# A nanobody against a Streptomyces MmpS family protein

Target, a Streptomyces MmpS family transport accessory protein or one domain of it: MRYEVTGTAESVSIAYSTWQDGDQSTSQVTARSLPWTKEVTAKGFMKGATLGVTLGESGGEVACSVIVDDQPPRRATASGAFATATCSGS

Starting nanobody: QVQLVESGGRLVQTGGSLRLSCAASGDTFSIVQMGWFRQAPGKEREFVAAIIWGLNVAYYADSVAGRFTISRDNAKNTVALQMNSLKPEDTAIYYCAAEARGESGRNIWYWGQGTQVTVSS

Backbone model:
Amino acid sequence: MRYEVTGTAESVSIAYSTWQDGDQSTSQVTARSLPWTKEVTAKGFMKGATLGVTLGESGGEVACSVIVDDQPPRRATASGAFATATCSGS
Amino acid sequence: QVQLVESGGRLVQTGGSLRLSCAASGDTFSIVQMGWFRQAPGKEREFVAAIIWGLNVAYYADSVAGRFTISRDNAKNTVALQMNSLKPEDTAIYYCAAEARGESGRNIWYWGQGTQVTVSS
Repeated sequence: MRYEVTGTAESVSIAYSTWQDGDQSTSQVTARSLPWTKEVTAKGFMKGATLGVTLGESGGEVACSVIVDDQPPRRATASGAFATATCSGS
Repeated sequence: QVQLVESGGRLVQTGGSLRLSCAASGDTFSIVQMGWFRQAPGKEREFVAAIIWGLNVAYYADSVAGRFTISRDNAKNTVALQMNSLKPEDTAIYYCAAEARGESGRNIWYWGQGTQVTVSS
């Protein structure tokens, strides 16, 4: 699966689901440039895959996307300081 | 409509600990994140901490990282802010805040009335 974050922000905080040995965990990163992408291998059941993007004090506009195989992306948007977009896979 | 009610603000000494609580009611299904801002006298309101509802992931302002912990009780639509190693600089009115999904996909911020935290020397 692939996580994508697009938009016009100076920096954003990104949180996303990862898997190791069937266990789900969450990784966080600060992205200083967009677009940001991450490919992740999911193990076991794919439900609960989530991507969250939080804008900083400077605000901006952001969109998140979760792409599972060849299915249409799951998308959400947010704008303004500290606003959050969250996207979930199926 | 989301209503937020804070509690727990009081006077504490430097180095002390304090736990704030915020209960959400109303259209809580629309909440996308919930957390805390604060405003000291003569300063602008600043971000403190929040939890992203869908991921249940917390994030913090640098000034409080390692000292404050935000937690969520899903059964009660409640967030708590555990504040340790308090400093006089933490003196402020603490506002619970929630970002919620509104009509037409636009998110709306809701604010509590605030609870006063005072940290004495």

The site lies on the target's β-strands. The nanobody's CDR2 meets Ala15, Thr26, Gln28, Thr50 and Thr54, while CDR1, CDR3 and two framework phenylalanines gather around target residues Phe82 to Thr84. Numbering is sequential along each chain, with no antibody scheme.

All structures and outcomes here are model predictions, and experiments might show different effects. Each mutant is built on and compared with the working design, the best so far. Substitutions are always in the nanobody.

## CDR2 and the edge of CDR1

The first mutant has asparagine in place of Tyr59, a CDR2 residue that rests against target Thr54. The result is a predicted gain, and Asn59 enters the working design. It hydrogen-bonds to target Ser13 and Gln28, suggesting that a small amide suits this polar patch better than an aromatic ring.

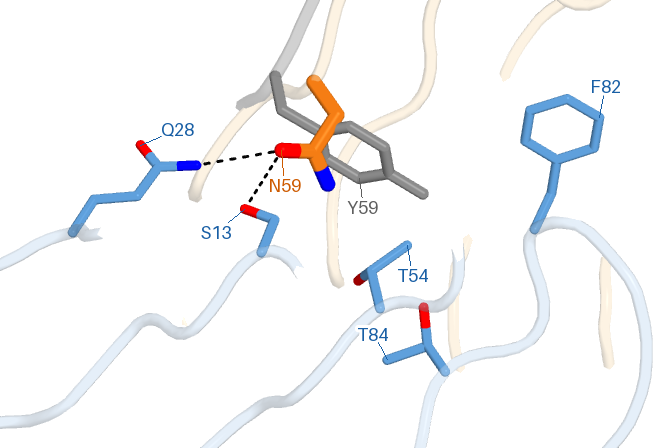
Asparagine in place of Tyr59 near target Ser13, Gln28 and Thr54, with the old side chain gray, the new one orange and target residues blue. Only one of the repeated predictions is pictured each time, with dashes for its possible hydrogen bonds; the description keeps to bonds found in a majority of the models.

Isoleucine in place of Asn59 changes the side chain that bonds to Ser13 and Gln28. A large predicted loss follows, with no reliable placement on the target. Isoleucine cannot make those bonds, but tyrosine did without them too, so its branching close to the backbone may also matter.

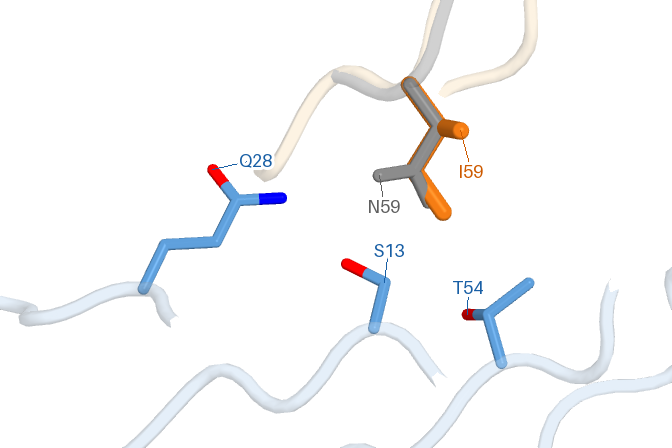
Isoleucine in place of Asn59, overlaid on the earlier pose beside target Ser13, Gln28 and Thr54.

The next mutant pairs histidine in place of Val32, which grazes target Thr84 and Thr86 from CDR1, with glutamate in place of Val57, which lies against target Ala15 and Gln28. Together they bring a large predicted loss, and the pose is uncertain. Both put polar groups where small nonpolar ones sat, and either could be responsible.

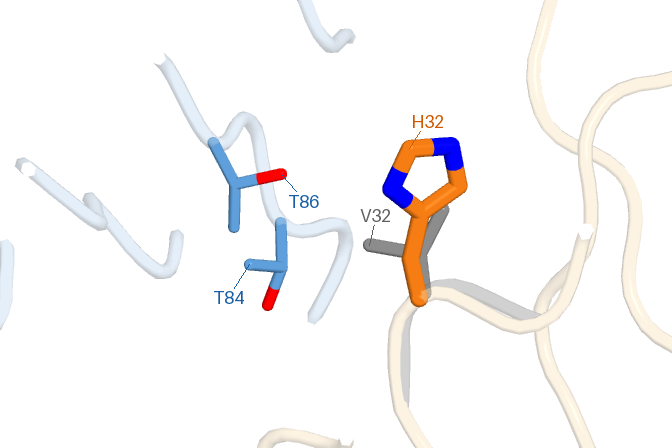
Histidine in place of Val32, overlaid on the earlier pose beside target Thr84 and Thr86.

Glutamate goes in place of Leu55, a CDR2 residue nestled against target Ala15 and Thr50. The predicted loss is large, and no dependable complex emerges. A carboxylate is probably costly to bury against these methyl groups.

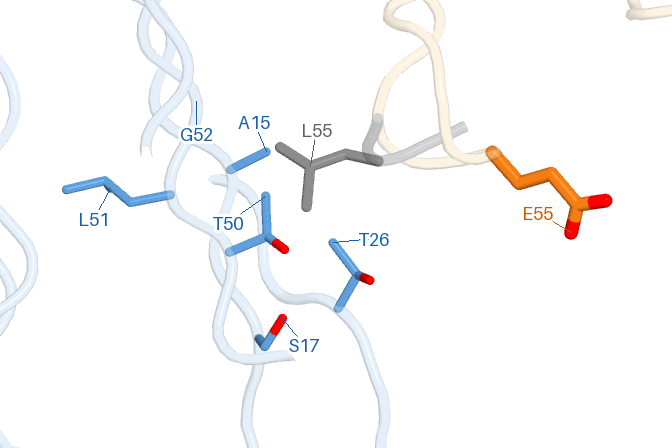
Glutamate in place of Leu55, overlaid on the earlier pose near target Ala15 and Thr50.

Valine in place of Asn59 again alters the partner of Ser13 and Gln28. This gives a large predicted loss, with the binding position unresolved. Valine is smaller than isoleucine but shares its β-branch, so shape looks a likelier problem than size.

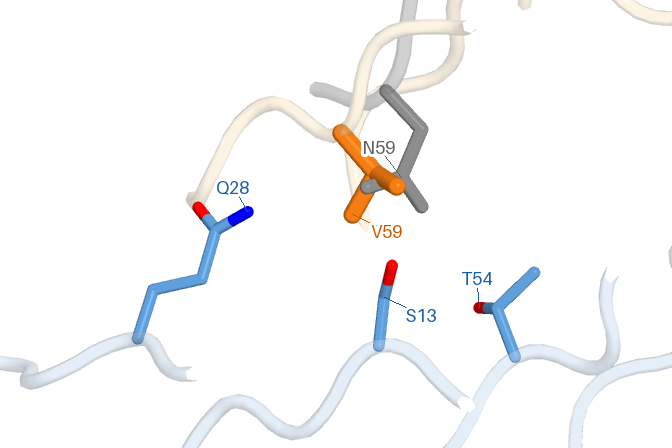
Valine in place of Asn59, with target Ser13, Gln28 and Thr54.

Another mutant combines isoleucine in place of Val32 with glycine in place of Ala58. The old residues only brush the target, Val32 at Thr84 and Thr86 and Ala58 at Gln28. The pair yields a predicted gain, and both substitutions are kept. Ile32 now packs against Thr84, and the Gly58 backbone hydrogen-bonds to Gln28. Isoleucine's longer reach and glycine's backbone freedom could each help, but their contributions cannot be separated.

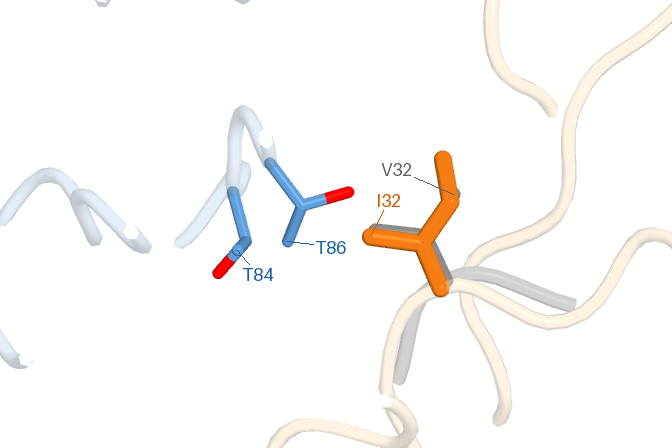
Isoleucine in place of Val32, with target Thr84 and Thr86.

## Around target Phe82 and Ala15

Aspartate in place of Gln33 changes a CDR1 residue that hydrogen-bonds to the backbone of target Phe82 and both bonds to and leans on Thr84. A large loss is predicted, without a trustworthy pose. Aspartate is shorter and lacks a side-chain donor, so it probably cannot bridge the two.

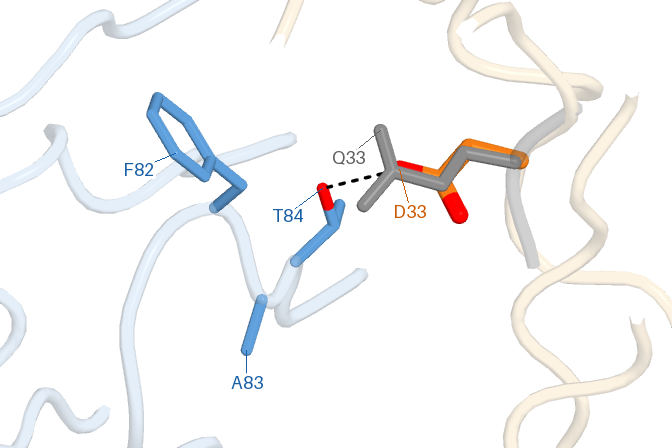
Aspartate in place of Gln33, with target Phe82, Ala83 and Thr84.

Leu55 now touches target Tyr16 as well as Ala15 and Thr50. Phenylalanine in its place produces a predicted loss. The ring keeps those contacts and adds target Thr26 and Leu51, while nanobody Ile52 picks up target Gly52 and Val57 loses Ala15. The extra bulk may reach more of the target at the expense of how the loop sits.

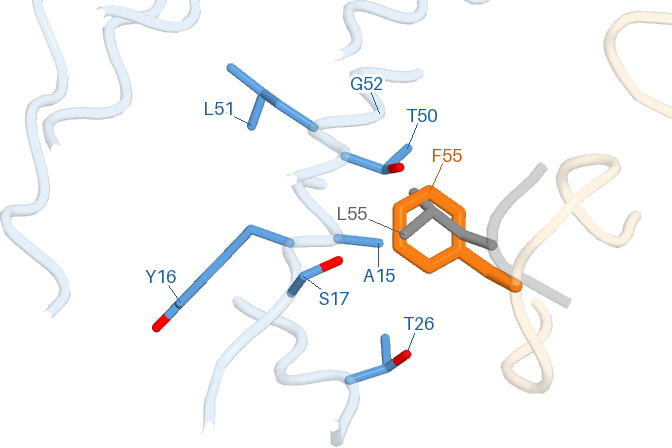
Phenylalanine in place of Leu55, with target Ala15, Tyr16, Thr26, Thr50 and Leu51.

In CDR3, phenylalanine goes in place of Trp109, which packs against target Phe82. The outcome is a large predicted loss, and the nanobody has no well-defined position. Aromatic character alone seems insufficient, perhaps because the broader indole is needed to enclose Phe82 alongside framework Phe37 and Phe47.

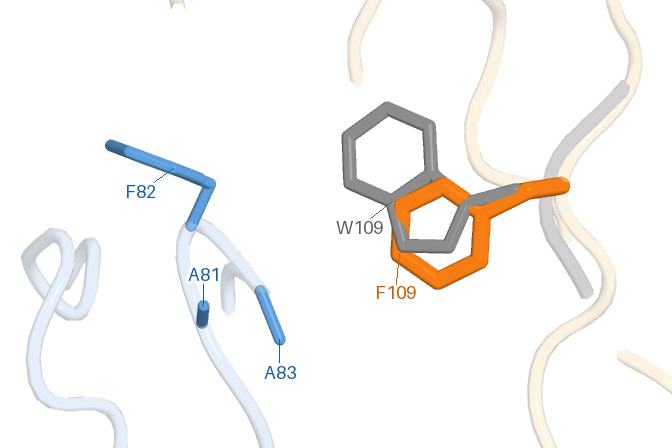
Phenylalanine in place of Trp109, overlaid on the earlier pose beside target Phe82 and Ala83.

Also in CDR3, Glu99 lies against target Ala83 and hydrogen-bonds to the Thr84 backbone. With asparagine in its place, the predicted loss is large and the docking unreliable. The shorter, neutral side chain may fall short of that backbone or bond to it more weakly.

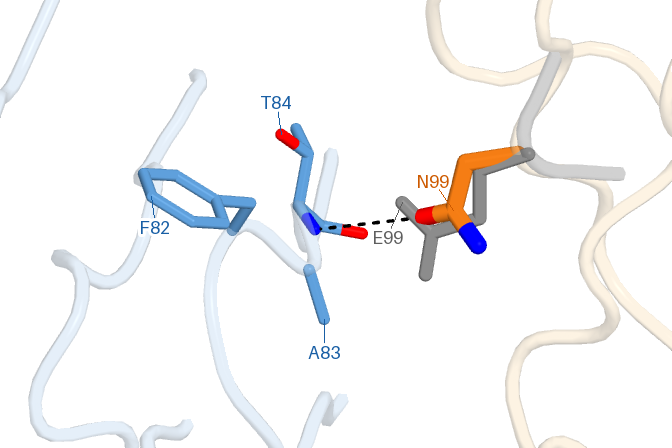
Asparagine in place of Glu99, with target Phe82, Ala83 and Thr84.

One mutant alters both patches, with arginine in place of Leu55, the partner of Ala15, Tyr16 and Thr50, and isoleucine in place of Glu99, the partner of Ala83 and Thr84. It shows a large predicted loss and no credible pose. Burying a charge at 55 or giving up the hydrogen bond at 99 could each explain this.

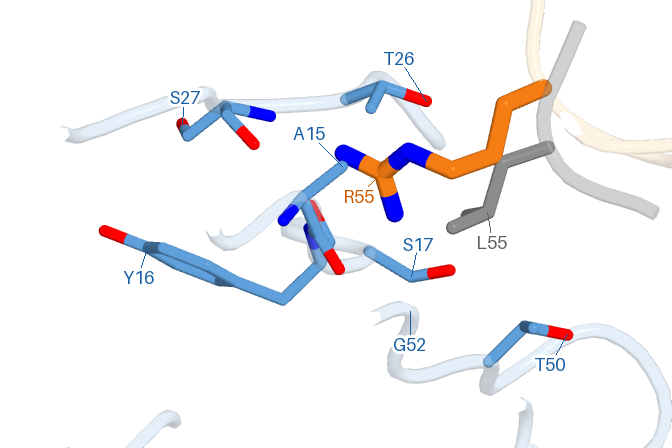
Arginine in place of Leu55, overlaid on the earlier pose near target Ala15, Tyr16 and Thr50.

## The CDR2 loop and CDR3

Alanine goes in place of Gly54, a CDR2 residue with no consistent target contact. This is a predicted gain, and Ala54 joins the working design. The new methyl group meets target Thr86, plausibly filling a small gap, and it may also stiffen the loop.

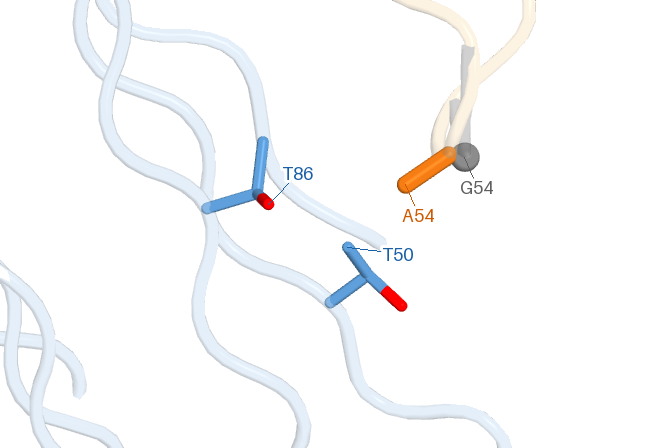
Alanine in place of Gly54, with target Thr50 and Thr86.

Phenylalanine in place of Leu55 returns, now beside Ala54, with the leucine still against Ala15, Tyr16 and Thr50. Here the predicted loss is large. The ring additionally reaches target Thr26, Leu51 and Gly52, but Ala54 comes away from Thr86. Once more the bulk appears to displace a neighbor, and more contacts do not make a better fit.

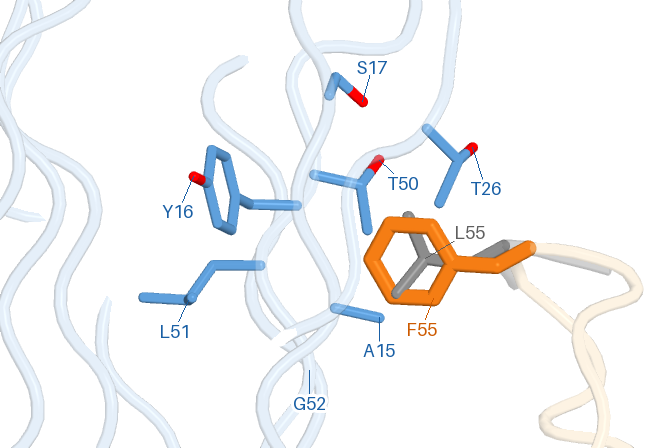
Phenylalanine in place of Leu55, with target Ala15, Tyr16, Thr26, Thr50, Leu51 and Gly52.

Asn59 now hydrogen-bonds to target Thr54 as well as Ser13 and Gln28. Proline in its place leaves predicted binding essentially unchanged, so asparagine stays. Pro59 packs against Ser13 and Thr54, nanobody Ile52 gains target Gly52, and Ala54 loses Thr86. The hydrogen bonds therefore seem dispensable when a compact residue fits instead, which supports shape as the trouble with isoleucine and valine.

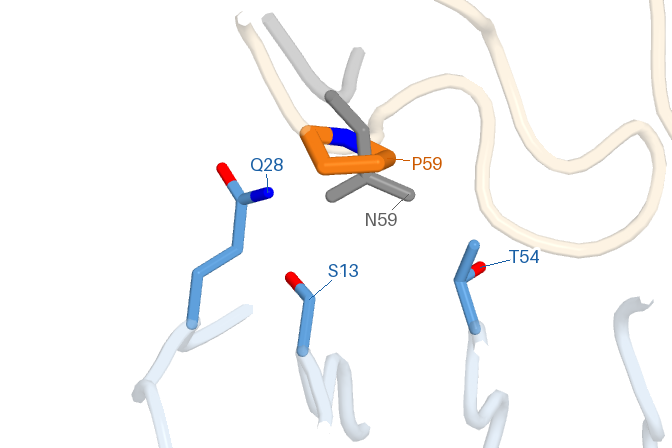
Proline in place of Asn59, with target Ser13, Gln28 and Thr54.

Isoleucine in place of Ala54 enlarges the side chain facing target Thr86. Neither a clear gain nor a clear loss is predicted, and alanine is retained. Ile54 touches target Thr50 as well as Thr86, so there seems to be room here, though the contacts do not explain why filling it adds nothing.

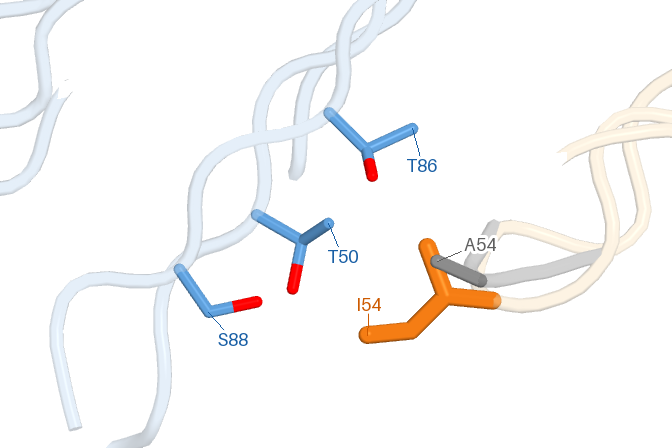
Isoleucine in place of Ala54, with target Thr50 and Thr86.

Isoleucine in place of Glu99, the residue against Ala83 and the Thr84 backbone, now appears alone. It causes a large predicted loss and leaves the pose in doubt. As with asparagine, the likely cause is removal of a long hydrogen-bond acceptor. This substitution could account for the earlier double mutant by itself, so the effect of Arg55 remains unknown.

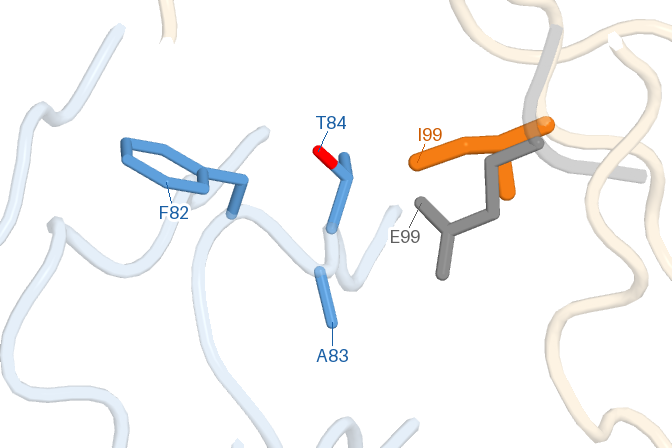
Isoleucine in place of Glu99, with target Phe82, Ala83 and Thr84.

## The complete interface

The best design carries Ile32, Ala54, Gly58 and Asn59. It shows a large predicted gain over the starting nanobody, with moderate confidence in the modelled interface.

Final nanobody: QVQLVESGGRLVQTGGSLRLSCAASGDTFSIIQMGWFRQAPGKEREFVAAIIWALNVGNYADSVAGRFTISRDNAKNTVALQMNSLKPEDTAIYYCAAEARGESGRNIWYWGQGTQVTVSS

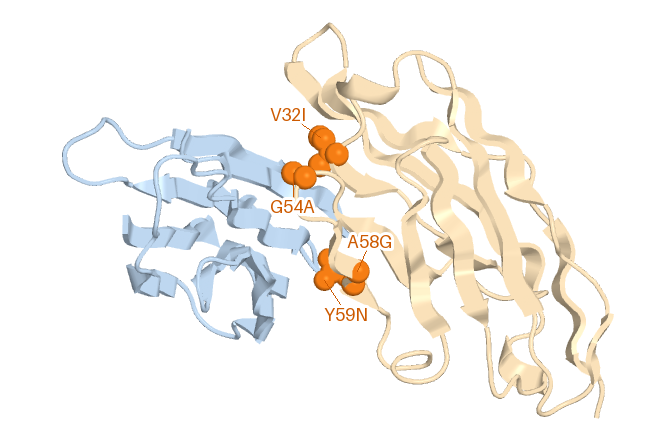
The final complex, with the target pale blue, the nanobody pale orange and side chains that differ from the start as orange spheres.

Around target Phe82 to Thr84, the predictions favor aromatic packing together with long polar side chains that reach the target's backbone. Nanobody Trp109, Gln33 and Glu99 supply these. Phe37 and Phe47 against Phe82, and Ile52 against Thr84, also contribute contacts but are untested.

Along CDR2, the predictions favor leucine at 55 against target Ala15, Tyr16 and Thr50, and alanine or isoleucine at 54 against Thr86. At 59, asparagine suits target Ser13, Gln28 and Thr54, with proline comparable. Ile32 against Thr84 and Gly58 against Gln28 are supported as a pair.

The predicted liabilities are β-branched nonpolar residues at 59, glutamate or phenylalanine at 55, the shorter side chains tried at 33 and 99, a smaller ring at 109, and the combination of His32 with Glu57.